Interviewer: This site on a thioredoxin family protein from Bacillaceae is mostly helical, with small nonpolar side chains lying beside lysines. A nanobody has to cover the greasy part while accommodating those charges. The sequences are numbered sequentially along each chain, without an antibody numbering scheme.

Target: MIEWTGEQAAKQILHEDRVMLYVYTPLCGTCQLAKKMITVIEAALPSLTIGMLDLNYSPQLARDFQIESVPCLLLFQKGKMVKRIYAFQSVEYLYHELKDWQ

Starting nanobody: QVQLVESGGGLVQAGGSLRLSCAASGFTVSNAIMAWFRRAPGKEREFVAAILWSEGLTYYADSVKGRFTISRDHAKNTVSLQMNSLRPEDTAVYYCAARDLDDDYYDYLNDFAYWGQGTRVTVSA

Folding the sequences together gives this model.
């Protein structure tokens, strides 16, 4: 994953056709497991690019994207959010959700 | 110093089995992702299998699912790959890799940081 500031994430969402954004905080216990799962997915799908964002440095994005909790994976297409994932059920589940986003 | 040492490679006929092992030293595996990758002649390195050490969750590439089993041994700090029903297409150098999330909290999430030298597996027709 690539660390983005809130400004970098907004620029990527505006200019790229497809954007995947992992949102976390450093003190989030479940974020470590989600990070491990995404790391395995990136290994299995090497053309996949995922931005990551520490919500502590971009708190307005929680309101703007209606983020209810972390960890959260946000999927954008043509500048619009098309999916919010809060339940990182399994690596298999995440693979199925992300395989077409290479 | 972190070390990953693979063993168990060799020559086997199609339909046979091999068990690869990877001994880890020089870091605490408890918050690690352990994985196997392979590189066939003339091809790019590809993912084979992973295990989340603490959680015990596993994932397999579609090409090996149902034939290969990744496992861990807490006492020996090892990860193993049981490879059954081997095919000529499984011929490759197999690499053990590790990601220790305690070393790289948020700055190095893109790559596995530690790699073994590899063990060669040859599957003859």
């Amino acid at each position: 994953m690539i660390e983005w500031t809130g400004e970098q994430a907004a620029k990527q969402i505006l200019h790229e056709d497809r954007v995947m954004l992992y949102v976390y905080t450093p003190l989030c216990g479940t974020c470590q497991l989600a990070k491990k799962m995404i790391t395995v997915i990136e290994a299995a799908l090497p053309s996949l690019t995922i931005g990551m964002l520490d919500l502590n440095y971009s708190p307005q994005l929680a309101r703007d994207f209606q983020i209810e909790s972390v960890p959260c994976l946000l999927l954008f297409q043509k500048g619009k959010m098309v999916k919010r994932i809060y339940a990182f059920q399994s690596v298999e589940y995440l693979y199925h959700e992300l395989k077409d986003w290479q | 110093q972190v070390q990953l040492v693979e063993s168990g490679g060799g020559l086997v006929q199609a339909g046979g089995s091999l068990r690869l092992s990877c001994a880890a030293s020089g870091f605490t595996v408890s918050n690690a992702i352990m994985a196997w990758f392979r590189r066939a002649p003339g091809k790019e390195r590809e993912f084979v299998a992973a295990i989340l050490w603490s959680e015990g969750l596993t994932y397999y590439a579609d090409s090996v699912k149902g034939r290969f089993t990744i496992s861990r041994d807490h006492a020996k700090n090892t990860v193993s790959l049981q490879m059954n029903s081997l095919r000529p297409e499984d011929t490759a150098v197999y690499y053990c890799a590790a990601r220790d999330l305690d070393d790289d909290y948020y700055d190095y999430l893109n790559d596995f940081a530690y790699w073994g030298q590899g063990t060669r597996v040859t599957v003859s027709a």

How do the two meet?

Designer: Every binding effect here, like every structure, is computed rather than measured. The nanobody's three binding loops, CDR1 to CDR3, gather around target Lys36 and its neighbors, while framework residues reach target Val40, Ala43 and Ala44. Each variant is compared with the template, meaning the best design so far.

Interviewer: What does glycine in place of binder Asn31 do?

Designer: Computed binding goes down. This CDR1 asparagine hydrogen-bonds to target Lys36, which glycine, lacking a side chain, only grazes. Binder Asn110 also loses its hold on target Met1. The template keeps asparagine.

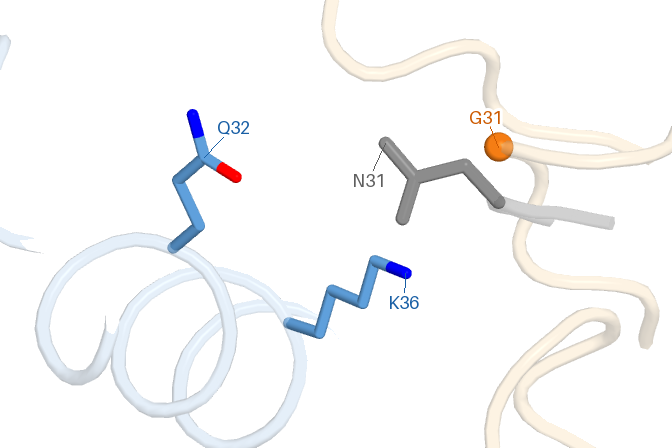
Glycine in place of binder Asn31 near target Gln32 and Lys36, with the old side chain gray, the new orange and target residues blue. Dashes in these pictures mark polar contacts in a single prediction; the description keeps to bonds found in a majority of the models.

Interviewer: And phenylalanine in place of binder Tyr105?

Designer: That is predicted to be neutral. Neither ring makes lasting contact with the target from this CDR3 position, so the hydroxyl probably has little to do at the interface. Tyrosine stays.

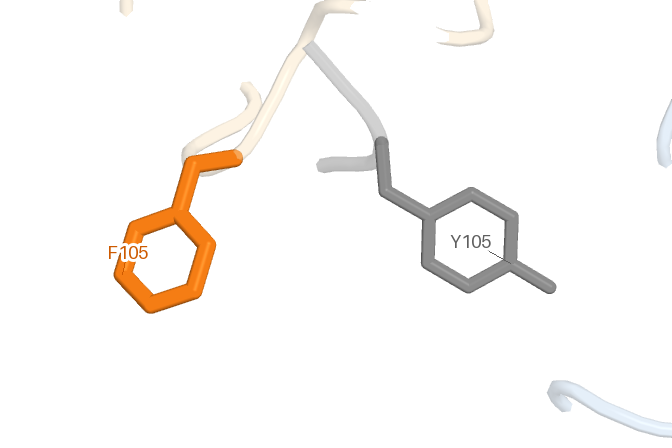
Phenylalanine in place of binder Tyr105, with no target residue near enough to draw.

Interviewer: What about valine in place of binder Leu101?

Designer: Predicted affinity decreases sharply. Leucine, in CDR3, rests against target Lys35 and Lys36, whose hydrocarbon stems offer a nonpolar surface. With valine, no reliable bound arrangement emerges. The shorter side chain may fail to reach them.

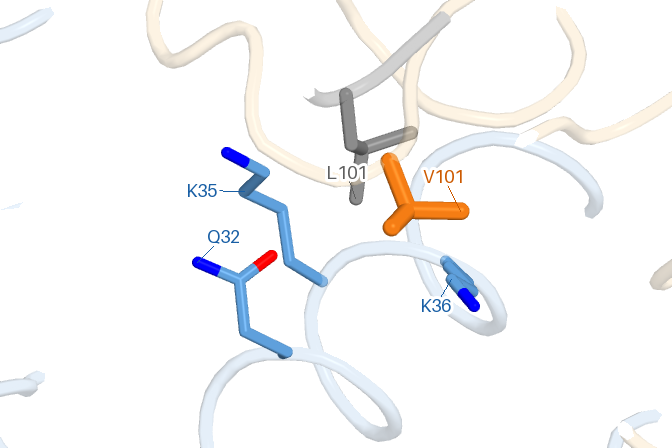
Valine in place of binder Leu101, overlaid on the template's pose beside target Gln32, Lys35 and Lys36.

Interviewer: How does alanine in place of binder Tyr106 fare?

Designer: Computed binding is about level, and the substitution is not kept. Neither residue steadily engages the target from this CDR3 position. Elsewhere, binder Asn110 leaves target Met1, and like charges approach: binder Arg99 nears target Lys35, and binder Asp111 nears target Glu42. The contacts don't explain why this costs so little.

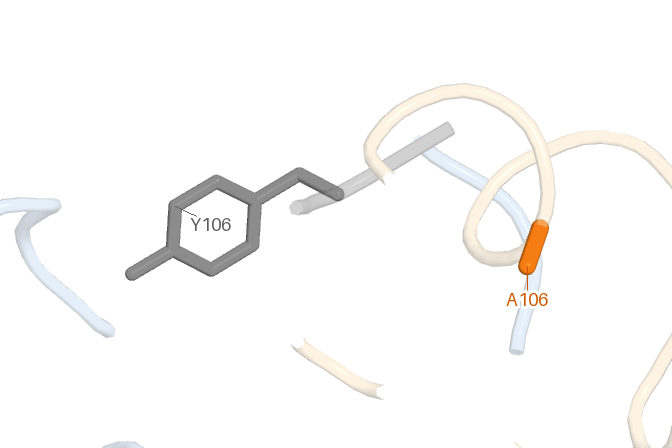
Alanine in place of binder Tyr106, with no target residue within drawing range.

Interviewer: What happens with isoleucine in place of binder Leu101?

Designer: It is expected to hurt badly. Leucine's packing against target Lys35 and Lys36 gives way to an uncertain placement of the nanobody. Isoleucine is just as large and greasy, so shape seems to matter: like valine, it branches right beside the backbone.

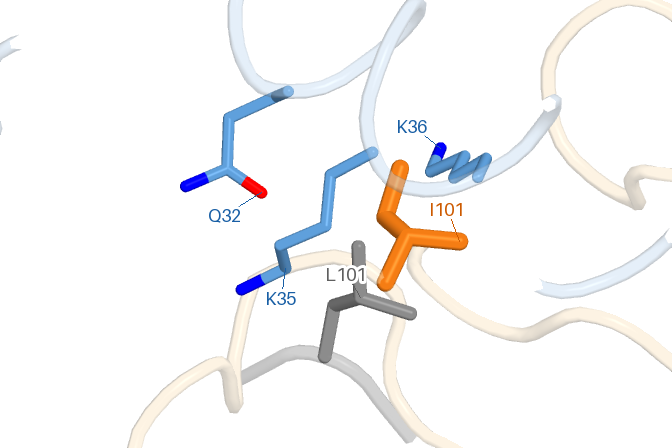
Isoleucine in place of binder Leu101, overlaid on the template's pose near target Gln32, Lys35 and Lys36.

Interviewer: Suppose the binder has tyrosine in place of Asn31 and arginine in place of Leu57?

Designer: The pair is computed to be highly unfavorable, with no trustworthy complex. Tyrosine removes the amide that bonds to target Lys36. Arginine brings positive charge into CDR2, where leucine just brushes target Leu33 and Met37. Either or both could be responsible.

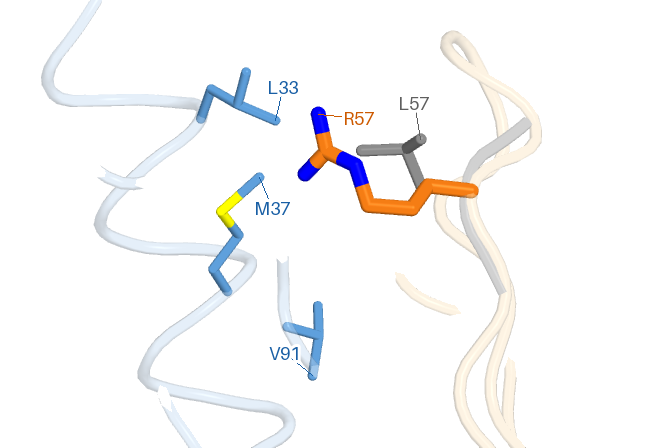
Arginine in place of binder Leu57, overlaid on the template's pose by target Leu33, Met37 and Val91.

Interviewer: And phenylalanine in place of binder Leu101?

Designer: Computed binding goes up, and this becomes the template. The ring keeps the contacts with target Lys35 and Lys36 and extends to Thr39. A broad, flat face probably covers those side chains more fully, apparently outweighing the approach of binder Arg99 to the similarly charged target Lys35.

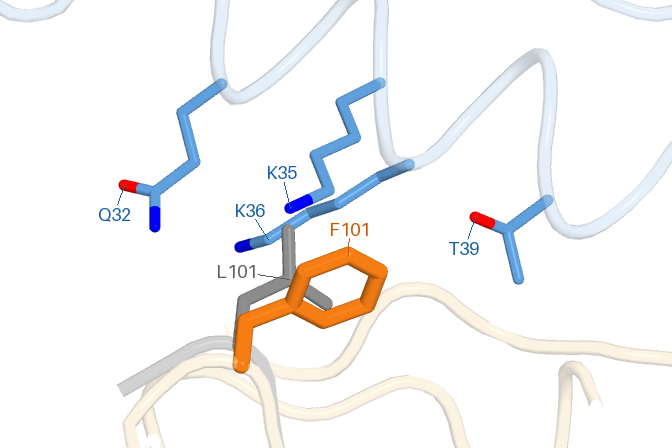
Phenylalanine in place of binder Leu101, with target Gln32, Lys35, Lys36 and Thr39.

Interviewer: What does valine in place of binder Ile33 do?

Designer: It is predicted to be strongly deleterious. This CDR1 isoleucine lies across target Lys36, Thr39 and Val40. Valine is only a carbon smaller, yet the nanobody can no longer be placed reliably, which suggests a snug fit there.

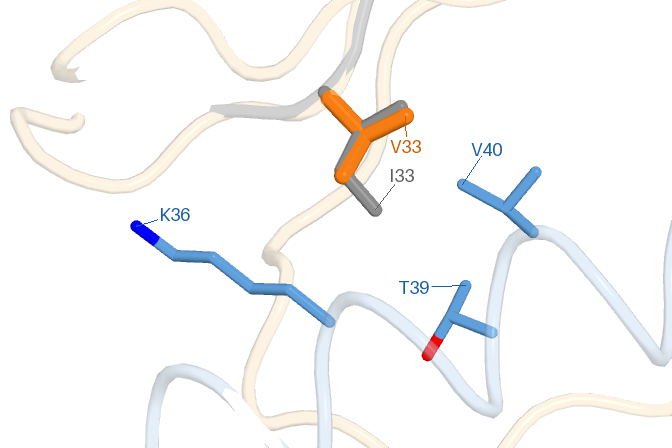
Valine in place of binder Ile33, overlaid on the template's pose against target Lys36, Thr39 and Val40.

Interviewer: How about glutamine in place of binder Glu55?

Designer: Computed binding goes down steeply. The CDR2 glutamate leans on target Leu33 and Lys36 and forms a salt bridge with that lysine. Glutamine has nearly the same shape but yields no dependable complex, so the negative charge probably counts.

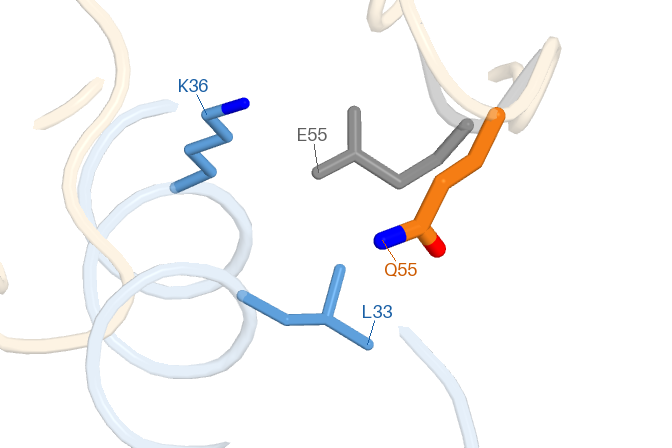
Glutamine in place of binder Glu55, overlaid on the template's pose beside target Leu33 and Lys36.

Interviewer: And tryptophan in place of binder Asn31?

Designer: Predicted affinity decreases greatly, and the binding geometry becomes uncertain. Tryptophan's side chain cannot accept a hydrogen bond from target Lys36 as asparagine's can, and its bulk may crowd the site. Together with glycine, it suggests this position suits a small polar group.

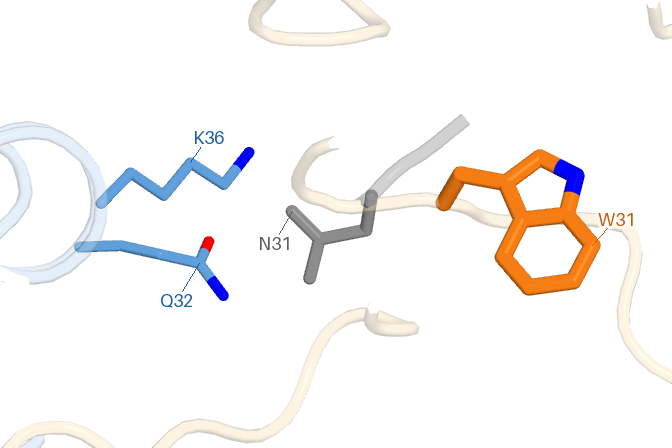
Tryptophan in place of binder Asn31, overlaid on the template's pose near target Gln32 and Lys36.

Interviewer: What comes of glutamate in place of binder Phe101?

Designer: It is computed to be very unfavorable. Without the ring against target Lys35, Lys36 and Thr39, no credible arrangement appears. An acid beside lysines sounds attractive, but this position seems to meet their nonpolar stems more than their charged tips.

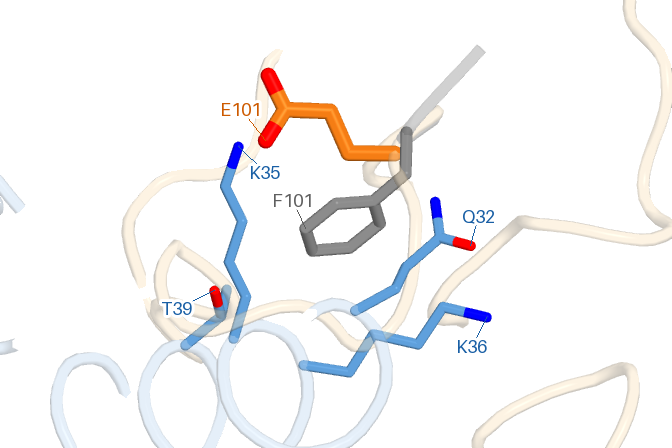
Glutamate in place of binder Phe101, overlaid on the template's pose by target Lys35, Lys36 and Thr39.

Interviewer: What if the binder carries glutamine in place of Glu55 and tyrosine in place of Phe101?

Designer: That is expected to hurt severely. The salt bridge to target Lys36 cannot form, and no clear pose results. Since glutamine does comparable damage alone, we can't tell whether tyrosine could take over phenylalanine's packing.

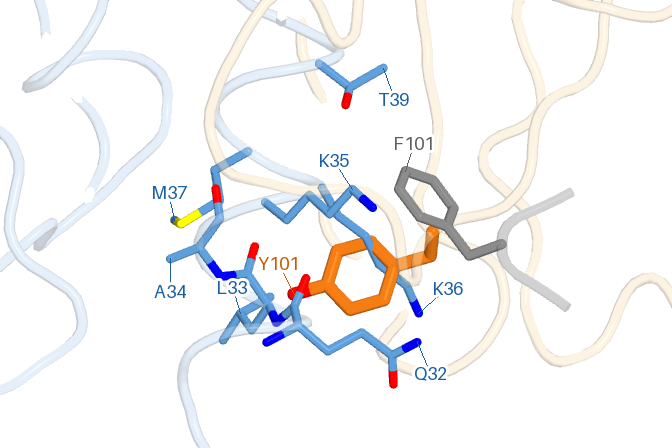
Tyrosine in place of binder Phe101, overlaid on the template's pose with target Gln32 through Met37 and Thr39.

Interviewer: And tyrosine in place of binder Ile33, with glutamate in place of Phe101?

Designer: Computed binding goes far down, leaving the complex ill defined. Both original side chains lie against target Lys36 and Thr39. Tyrosine may be too large for isoleucine's spot, but glutamate is already so damaging alone that tyrosine's effect is hidden.

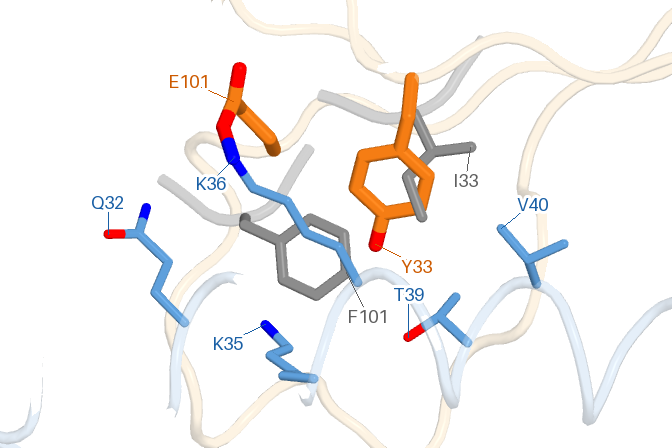
Tyrosine in place of binder Ile33 and glutamate in place of Phe101, with target Lys35, Lys36, Thr39 and Val40.

Interviewer: How does the binder do with aspartate in place of Glu55 and leucine in place of Phe101?

Designer: Predicted affinity decreases drastically, and no convincing pose remains. Leucine merely restores the starting residue, so this variant is the starting nanobody plus aspartate. Because the starting nanobody does have a defined interface, aspartate is the likely cause. It keeps the charge but is a carbon shorter, perhaps too short to bridge to target Lys36.

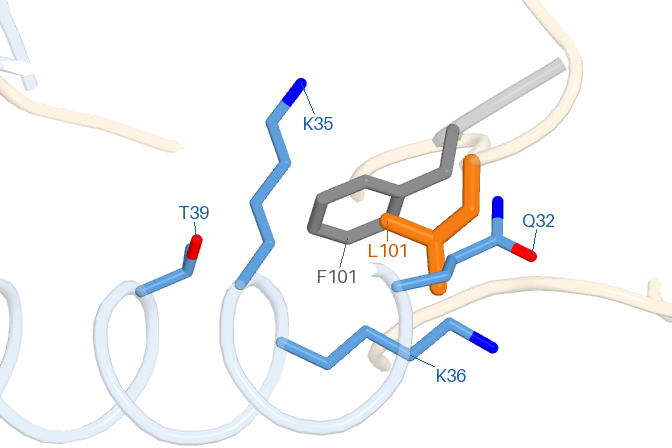
Leucine in place of binder Phe101, overlaid on the template's pose near target Lys35, Lys36 and Thr39.

Interviewer: What about serine in place of binder Tyr106, with glutamate in place of Asp111?

Designer: The pair is predicted to be beneficial, and both enter the template. Neither CDR3 position holds a steady target contact before or after, so the contacts don't explain the gain. An effect on loop shape is possible, and neither substitution can be credited separately.

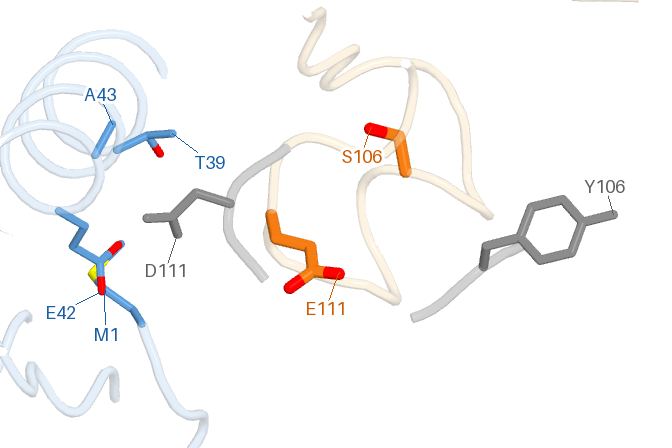
Serine in place of binder Tyr106 and glutamate in place of Asp111, with target Met1, Thr39, Glu42 and Ala43.

Interviewer: And phenylalanine in place of binder Tyr59?

Designer: It is expected to help, and it joins the template. This CDR2 ring still meets target Val40, Val91, Glu92 and Tyr95, and now reaches Ala44 too. Binder Asp62 also comes to rest on target Tyr95. Shedding the hydroxyl probably lets the ring settle into this largely nonpolar patch.

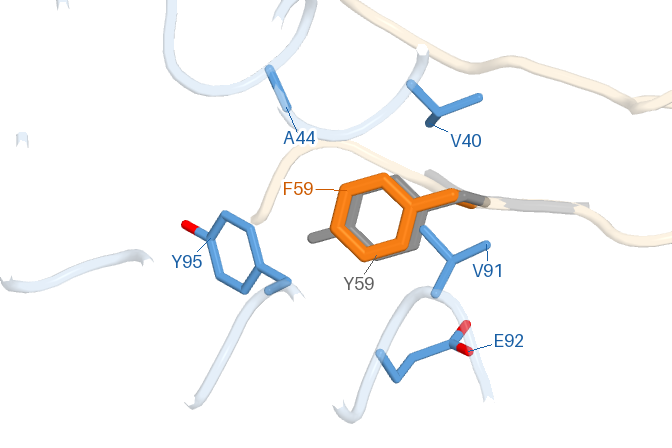
Phenylalanine in place of binder Tyr59, among target Val40, Ala44, Val91, Glu92 and Tyr95.

Interviewer: What does serine in place of binder Leu52 do?

Designer: It is computed to be strongly unfavorable. The CDR2 leucine presses on target Lys36, whereas serine keeps no lasting contact. Binder Phe47 also parts from target Val40, and binder Asp62 from target Tyr95, so leucine's bulk may help seat the whole nanobody.

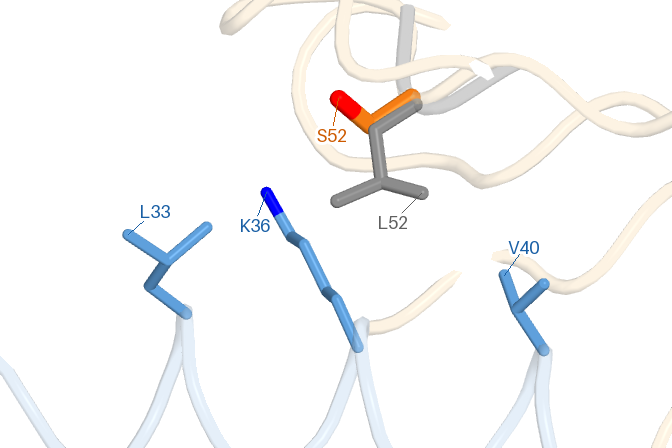
Serine in place of binder Leu52, near target Leu33, Lys36 and Val40.

Interviewer: How about histidine in place of binder Asn110?

Designer: Computed binding is essentially unchanged, and asparagine stays. From CDR3, it lies against target Met1 and hydrogen-bonds to its backbone, while histidine only skims target Met1 and Met52. That bond apparently contributes little.

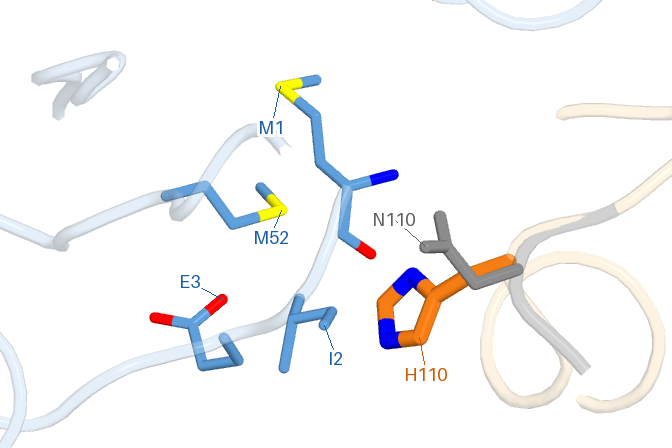
Histidine in place of binder Asn110, beside target Met1, Ile2, Glu3 and Met52.

Interviewer: And leucine in place of binder Ala50?

Designer: That is predicted to be highly deleterious. Either residue touches target Val40 from this CDR2 position, but with leucine, binder Ile33 and Phe47 lose that valine and binder Phe37 loses target Ala43. Binder Leu57 gains a contact with target Val91, yet the extra bulk seems to prop the central surfaces apart.

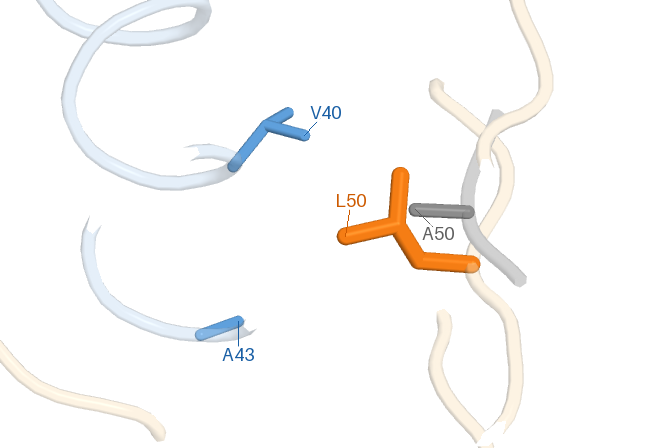
Leucine in place of binder Ala50, with target Val40 and Ala43.

Interviewer: Which design comes out best overall?

Designer: The nanobody with phenylalanine in place of both Tyr59 and Leu101, serine in place of Tyr106 and glutamate in place of Asp111. Its computed binding is far better than the starting design's, and its interface is modelled with confidence. Binder Arg99 remains near target Lys35, but binder Asp107 forms a salt bridge with that lysine.

Final nanobody: QVQLVESGGGLVQAGGSLRLSCAASGFTVSNAIMAWFRRAPGKEREFVAAILWSEGLTFYADSVKGRFTISRDHAKNTVSLQMNSLRPEDTAVYYCAARDFDDDYSDYLNEFAYWGQGTRVTVSA

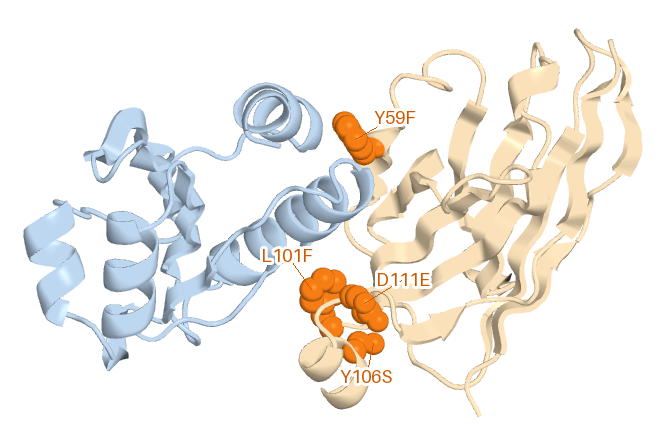
The whole final complex, with the target pale blue, the binder pale orange and side chains that differ from the start as orange spheres.

Interviewer: So what does this target want from a binder?

Designer: The predictions favor surrounding target Lys36. On the binder, that means a hydrogen bond from Asn31, both the charge and the length of Glu55, and nonpolar packing from Ile33, Leu52 and Phe101. Around target Val40, Ala43 and Ala44, they favor phenylalanine at binder position 59 and a small residue at 50, which leaves framework Phe37 and Phe47 in contact. Binder positions 105, 106 and 110 look more tolerant. The predictions argue against shrinking binder residues 33 or 52, neutralizing or shortening 55, adding bulk at 31 or 50, removing the side chain at 31, and giving 101 an acid or a side chain that branches beside the backbone.